# Designing a minibinder for a TfoX family protein

The target is a TfoX family protein from Neisseriales.

Target sequence: MSRDNGFKEYILNDVLVHLGNIRARAMFSGYGIYWHDAFVALIAEGELYAKANADLKVKYSALGCHPFSYAKSDGKITEMNYMSVDEASLEDPRMIKARFEEALDVALQAPKKPSRKINKKPKLK

Starting binder sequence: SRNLSEEERERREAILLPKVIEEAKKYGINNEKPIKILFEGEYKNGKFTAEQLQAIENLQEKLSAKQMDALWDILEKYAKQ

Backbone model:
């Protein structure tokens, strides 16, 4: 599949290089990013988006970031729980790590459906 | 991104998707509906959709990291056919 490997390699090798346990998987026309085996970010159309709950969306909208959106067939825009990552964060290892820690917290706090015996961690406030 | 003919979409659903589902079962992955959603993403413009992101998140709640990797390998294998 044709994908923009250049941006993915920039993200993995330059932006995220100091984070351990980062993996990218090709997904459709982009990439999903796992940190500590949780899906925390995606690369789509030349941008990096990090998982964000409602509070983080407010925080990052105030900084000029935008949500990952998808237009449905009826023309309505569906806003996903992922926010673009600002250029300052891409250039600062401490900022990008903090951004990914927020995304990881969101991913680990997501509601889970009842299931059989799977690995289950306690949820904290 | 690719737009496939109706005949090619039918082949992928009738012939390839059952093979994807059967291979996934070899790894203990029995979540047919989210597998179908992810497999269909390959021939629906190849972009992330809300439905596909939800399917990924639902699978991650139930599958190990090794199972997720195996599933992505299977999906990639059949996307080329």
């Amino acid at each position: 599949m044709s994908r923009d490997n250049g941006f993915k390699e920039y993200i993995l090798n330059d932006v995220l290089v100091h984070l351990g346990n980062i993996r990218a998987r090709a997904m459709f026309s982009g990439y999903g990013i796992y940190w500590h085996d949780a899906f925390v970010a995606l690369i789509a159309e030349g941008e990096l988006y990090a998982k964000a709950n409602a509070d983080l969306k407010v925080k990052y909208s105030a900084l000029g970031c935008h949500p990952f959106s998808y237009a449905k067939s009826d023309g309505k825009i569906t806003e996903m729980n992922y926010m673009s990552v600002d250029e300052a964060s891409l250039e600062d290892p401490r900022m990008i790590k903090a951004r990914f820690e927020e995304a990881l917290d969101v991913a680990l706090q997501a509601p889970k459906k009842p299931s059989r015996k799977i690995n289950k961690k306690p949820k904290l406030k | 991104s690719r737009n496939l003919s109706e005949e090619e979409r039918e082949r992928r659903e009738a012939i390839l998707l059952p093979k994807v589902i059967e291979e996934a079962k070899k790894y203990g992955i029995n979540n047919e509906k989210p597998i179908k959603i992810l497999f269909e993403g390959e021939y629906k413009n190849g972009k992330f959709t809300a439905e596909q992101l939800q399917a990924i998140e639902n699978l991650q709640e139930k599958l190990s990291a090794k199972q997720m990797d195996a599933l992505w390998d299977i999906l990639e294998k059949y996307a080329k056919q």

All structures here are computed, so every effect on binding is a prediction rather than a measurement.

## Step 1: I56Y

What happens when I56, in the binder's helix 3, becomes tyrosine?

The variant is inferior by the score, so the starting design remains the template, the best design so far. I56 rests against target F39. The tyrosine variant cannot be placed reliably on the target, so its contacts are unknown, though the larger ring may be hard to accommodate.

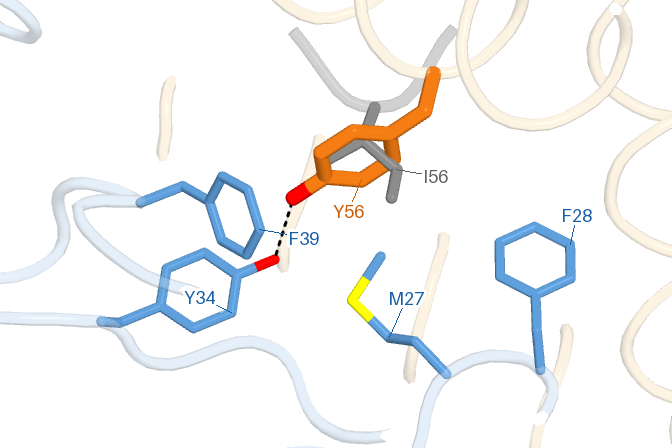
I56Y near target M27, F28, Y34 and F39, with the old side chain in gray, the new one in orange and target residues in blue. Here and below, any dashes link polar atoms that lie close in one sampled model; the discussion ignores those that don't recur across predictions.

## Step 2: E57Y/D69Y

How does the binder fare with tyrosines replacing E57 in helix 3 and D69 in helix 4?

The pair is predicted to weaken binding greatly and is dropped. Binder E57 forms a salt bridge with target K51 and a hydrogen bond with target Y82, while binder D69 pairs with target R23. The variant has no dependable pose. Losing charge complementarity is a likely cause, but neither substitution can be blamed alone.

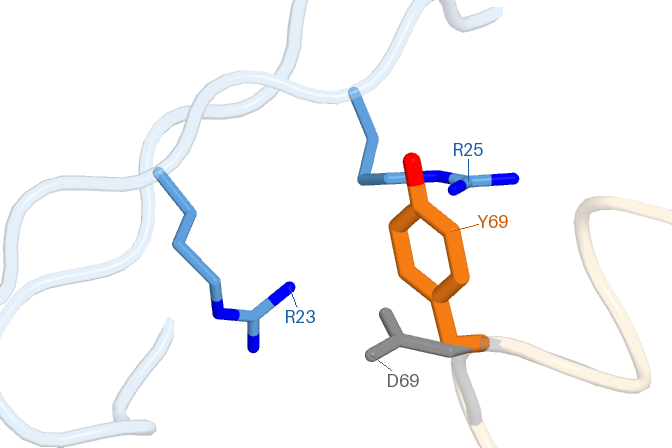
D69Y near target R23 and R25, with the variant overlaid on the template's pose.

## Step 3: Q60L

What does leucine do in place of the binder's Q60, in helix 3?

It is far inferior by the score, and Q60 stays. Glutamine hydrogen-bonds to target Y34 and touches target F39. Leucine could offer nonpolar contact, but its side chain cannot make that bond, which may be why the variant's placement becomes uncertain.

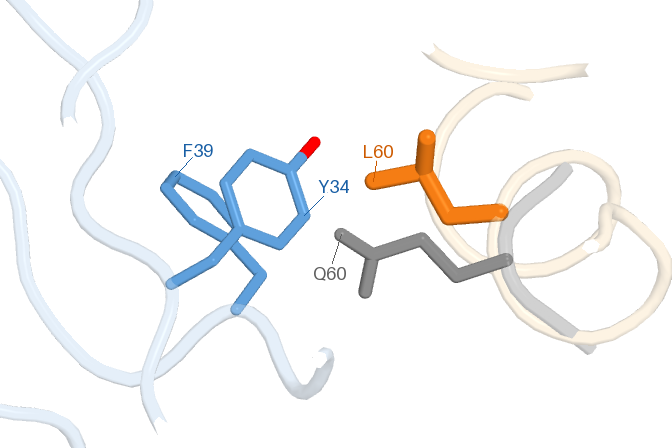
Q60L near target Y34 and F39, with the variant overlaid on the template's pose.

## Step 4: E57P

How does proline compare with glutamate at binder position 57?

Binding is predicted to weaken, leaving the template unchanged. No trustworthy pose emerges. Proline cannot reproduce the bonds to target K51 and Y82, and it may also distort helix 3. Both replacements tried here remove the negative charge, which is consistent with a preference for an acid.

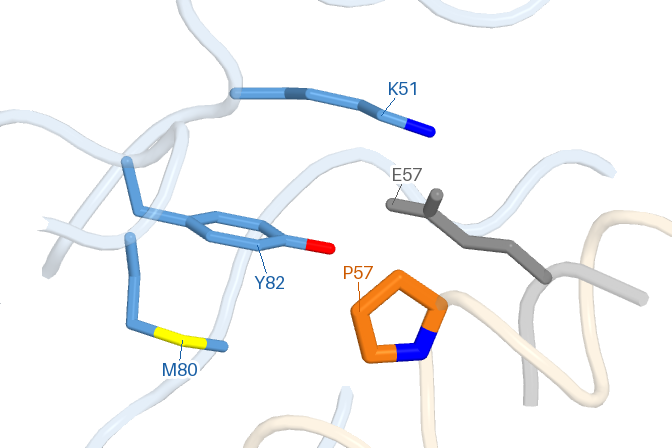
E57P beside target K51, M80 and Y82.

## Step 5: G46L

What follows when G46, in the binder loop between helices 2 and 3, becomes leucine?

The substitution is predicted to strengthen binding greatly, and the variant becomes the template. Leucine keeps the backbone hydrogen bonds that glycine makes with target S29. The gains lie nearby: binder E42 now leans on target F28 and hydrogen-bonds to its backbone, and binder N45 meets target S29. Leucine is less flexible than glycine, so it may steady the loop in a shape that fits the target.

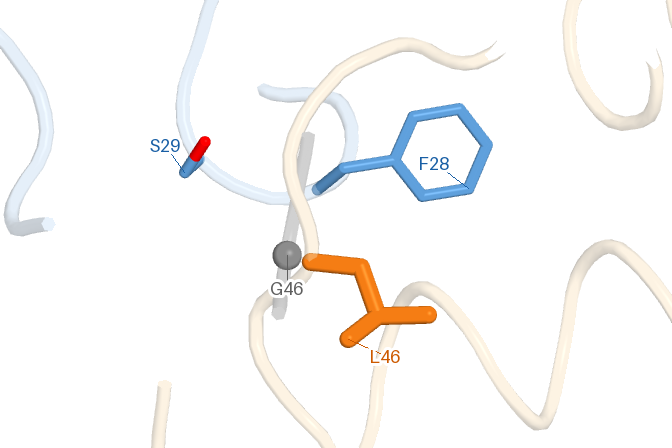
G46L next to target F28 and S29.

## Step 6: A65R

What is the effect of arginine at the binder's A65, in helix 4?

A65R is inferior by the score and is set aside. Alanine sits against target D37. Arginine makes a salt bridge with that residue but also brings its positive charge close to target R23. The repulsion plausibly outweighs the attraction, a reason to check all the neighbors of a new charge.

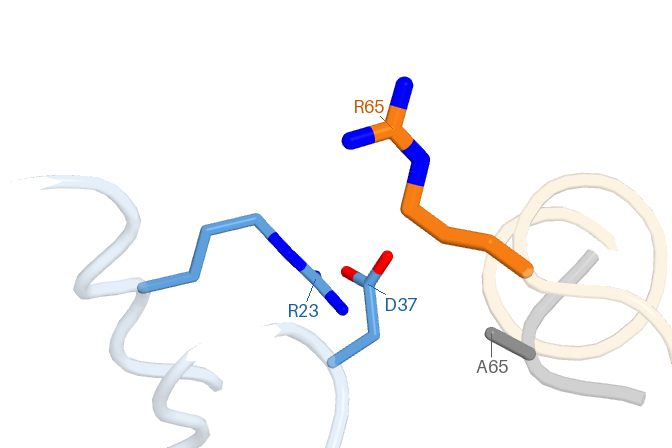
A65R with target R23 and D37.

## Step 7: L38H

How does the binder respond to histidine at L38, in helix 2?

Predicted binding weakens sharply, so L38 is retained. Leucine lies against the ring of target F28, whereas the histidine variant cannot be positioned with confidence. A more polar side chain probably suits this hydrophobic contact poorly.

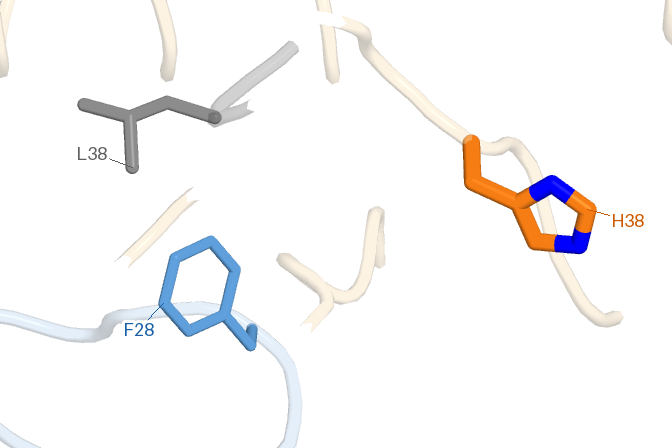
L38H near target F28, with the variant overlaid on the template's pose.

## Step 8: S1W/E76D

What comes of putting tryptophan at the binder's N-terminus and aspartate at E76, in helix 4?

By the score the combination is inferior, and neither substitution is kept. Binder S1 only grazes target M1, and tryptophan finds no consistent partner. Binder D76 preserves the salt bridge with target R25 despite its shorter reach. These contacts do not explain the decline or show which change causes it.

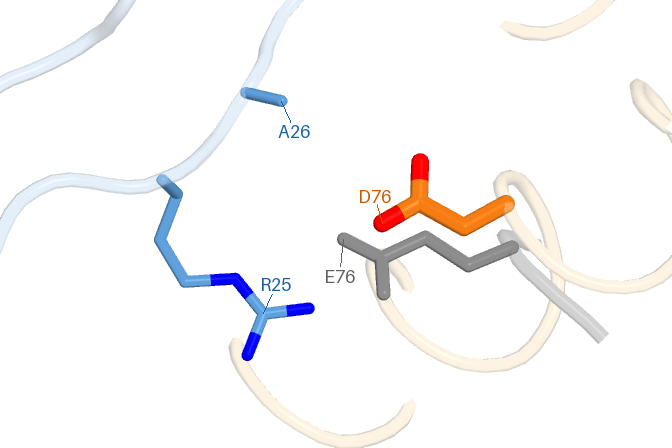
E76D beside target R25 and A26.

## Step 9: T49D/A50T

What if the binder's loop residue T49 becomes aspartate and A50, at the start of helix 3, becomes threonine?

The result is about level by the score, and the template stands. Position 49 touches target Y70 either way. Binder T50 keeps alanine's contact with target M80, reaches target T78 and hydrogen-bonds to target Y70. The added contacts bring no clear benefit, perhaps because polar groups must give up water to form them.

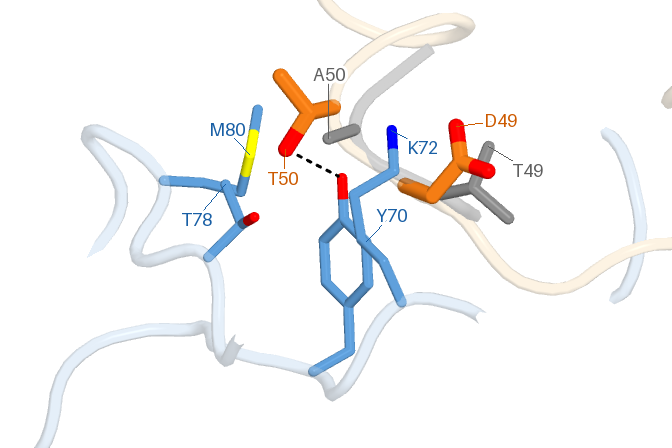
T49D/A50T among target Y70, K72, T78 and M80.

## Step 10: A50P

How does proline perform at the binder's A50?

A50P is superior by the score and joins the template. Where alanine meets target M80, the proline ring also nestles against target Y70 and T78, although binder K47 loses some packing with target E45. Proline is generally well tolerated in a helix's first turn, so it may add contact and rigidity here without the disruption expected deeper in the helix, at position 57.

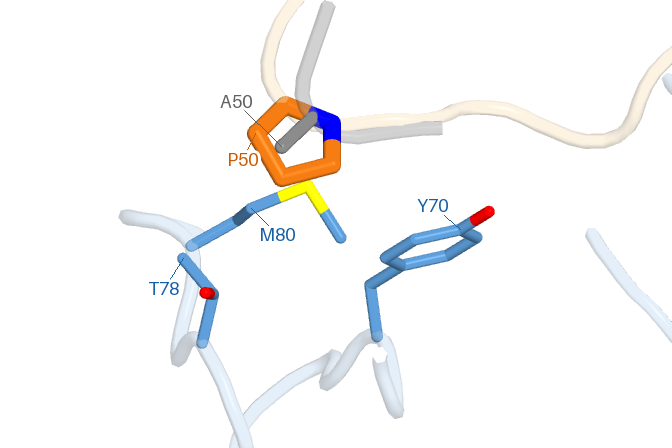
A50P with target Y70, T78 and M80.

## Step 11: Q52R

What does arginine do in place of the binder's Q52, in helix 3?

Predicted binding is essentially unchanged, and the template keeps Q52. Both side chains lie against target F28. Elsewhere, binder E42 loses its hydrogen bond and packing with target F28, and binder N45 parts from target S29. Those losses might offset any benefit from arginine.

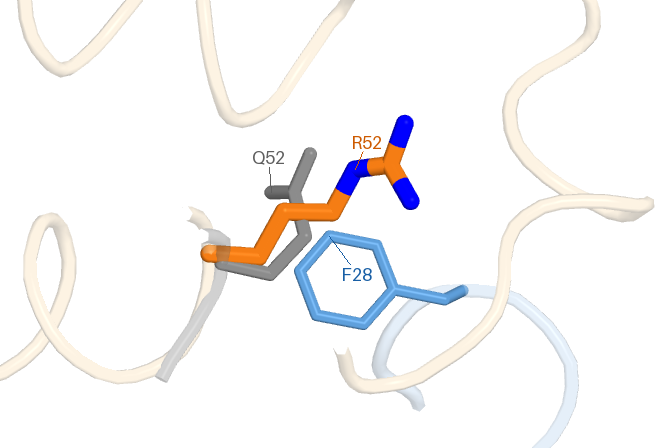
Q52R beside target F28.

## Step 12: N45G

What happens when the binder's loop residue N45 is trimmed to glycine?

The variant roughly ties with the template by the score and is not adopted. Asparagine rests on target S29, while glycine only brushes target F28 and S29. Binder E42 also loses its packing against target F28. The asparagine side chain therefore seems dispensable.

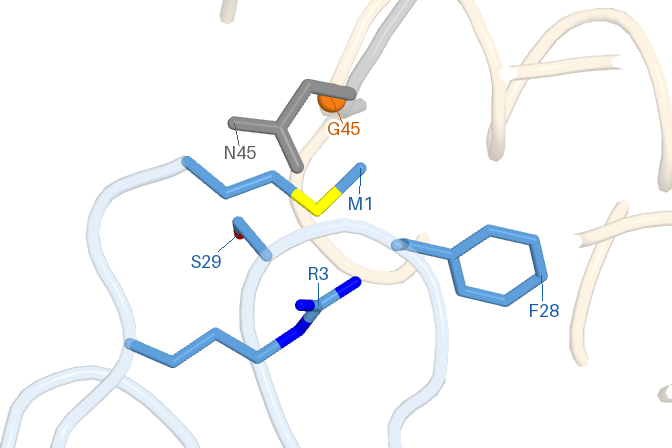
N45G near target M1, R3, F28 and S29.

## Step 13: E42Q/N45G

How does N45G fare alongside glutamine at the binder's E42, in helix 2?

Together they are predicted to strengthen binding, and both enter the template. Binder Q42 keeps the hydrogen bond to the backbone of target F28, adds one to the backbone of target A26, and shifts its packing from target F28 to M27. Binder G45 again makes only glancing contact, and binder E57 loses its hydrogen bond to target Y82.

Since N45G alone is neutral, E42Q appears to make the difference, at least with glycine present. Glutamine can both donate and accept hydrogen bonds, which probably suits exposed backbone better than glutamate does.

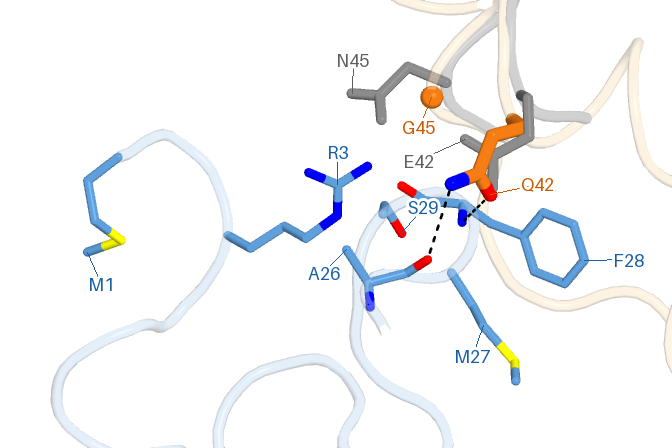
E42Q/N45G with target M1, R3, A26, M27, F28 and S29.

## Step 14: Q60E

What is the effect of glutamate at the binder's Q60?

The two designs are comparable by the score, so Q60 remains. Glutamate, like glutamine, touches target Y34 and hydrogen-bonds to it. Set beside the leucine result in step 3, this suggests that hydrogen bonding matters more here than charge.

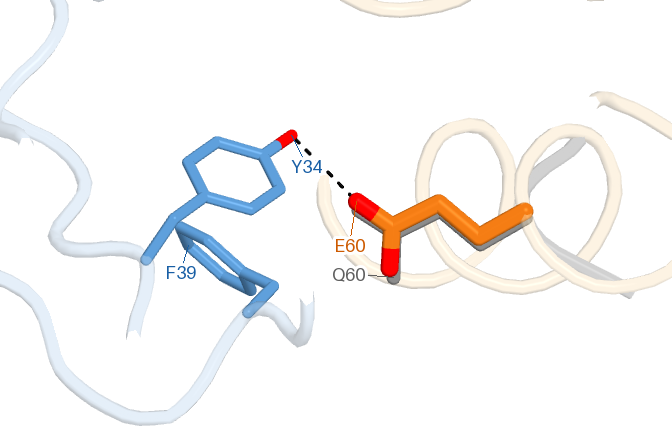
Q60E next to target Y34 and F39.

## Step 15: Q52R

What does Q52R do on a template that now carries E42Q/N45G?

Here it is superior by the score and is carried forward. Arginine contacts target F28 just as glutamine does, while binder I56 loses contact with target F39 and binder Q60 loses packing with target Y34. The contacts do not account for the gain. Unlike in step 11, however, position 42 keeps its interactions, so the value of arginine may depend on its neighbors.

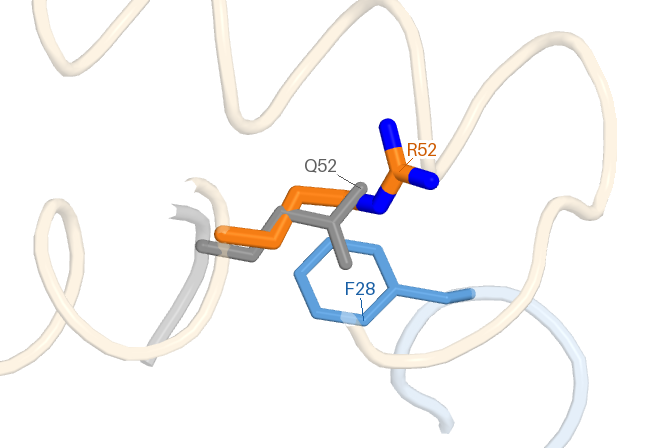
Q52R shown with target F28.

## Step 16: P50Y/L53V

What results from tyrosine at P50 and valine at L53, both in the binder's helix 3?

The pair is predicted to weaken binding and is discarded. Tyrosine keeps proline's contact with target T78 but loses target Y70 and M80. Valine still reaches target M80 and Y82, but no longer target F39 and L42. Binder E57 regains its bond to target Y82 and binder W72 meets target R25, apparently too little to offset the thinner hydrophobic packing. The effects of the two substitutions cannot be separated.

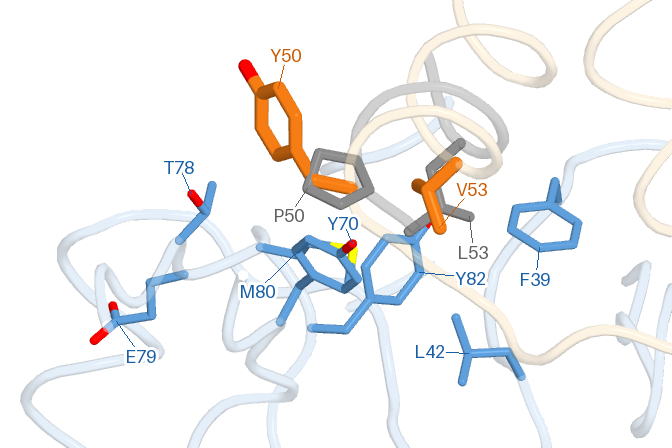
P50Y/L53V among target F39, L42, Y70, T78, M80 and Y82.

## Step 17: L38H

How does histidine at the binder's L38 behave on the current template?

It is again far inferior by the score, and leucine stays. This time histidine is modeled against target F28, as leucine is. However, binder Q42 loses its contact with target M27 and its bond to the target F28 backbone, and binder F48 leaves target Y31. New contacts from binder F48, I56 and Q60 to target A44, M27 and F39, respectively, do not appear to compensate. The polar ring may unsettle the fit around this target loop.

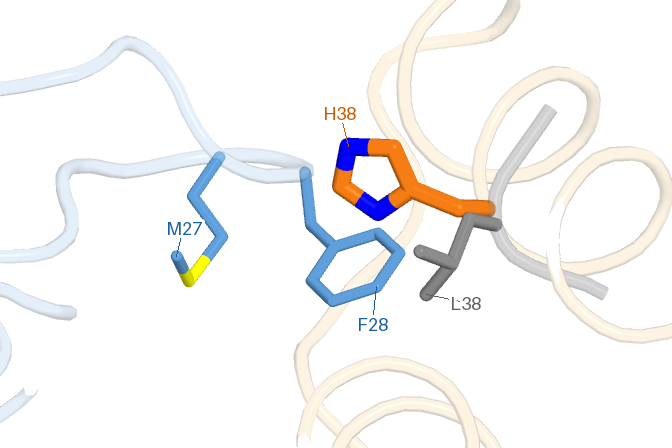
L38H beside target M27 and F28.

## The resulting design

The best design is the template from step 15, carrying E42Q/N45G/G46L/A50P/Q52R. It is far superior to the start by the score, and its interface is modeled with confidence.

Final binder sequence: SRNLSEEERERREAILLPKVIEEAKKYGINNEKPIKILFEGQYKGLKFTPERLQAIENLQEKLSAKQMDALWDILEKYAKQ

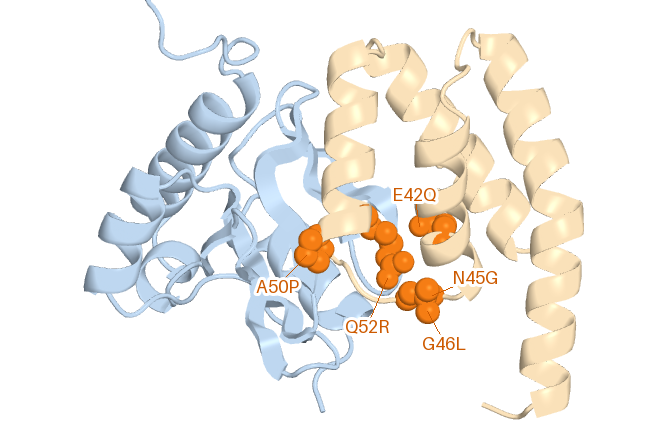
The final complex, with the target in pale blue, the binder in pale orange and side chains that differ from the start as orange spheres.

## What this target wants from a binder

The predictions favor close packing around the target's M27–G30 loop. Binder L38, F48, R52, I56 and W72 surround target F28 with aliphatic and aromatic surface. The nearby target backbone suits an amide at binder position 42, tested together with G45. Leucine is strongly favored over glycine at position 46, whose backbone bonds to target S29.

On the neighboring hydrophobic surface, the models favor binder P50 against target Y70, T78 and M80, and a side chain with leucine's reach at position 53 against target F39, L42, M80 and Y82.

The favored polar pattern places a hydrogen-bonding glutamine or glutamate at binder position 60, facing target Y34. It also retains complementary charges: binder E57 for target K51, binder D69, D73 and E76 for the target's R23/R25 patch, and binder K47 for target E45. Some of these roles, including those of binder K47, F48, W72 and D73, rest on modeled contacts alone.

In the binder, the predictions argue against histidine at 38, tyrosine at 56, proline at 57, leucine at 60 and arginine at 65, and against the pairs E57Y/D69Y, S1W/E76D and P50Y/L53V. They also favor revisiting a neutral substitution once its surroundings have changed.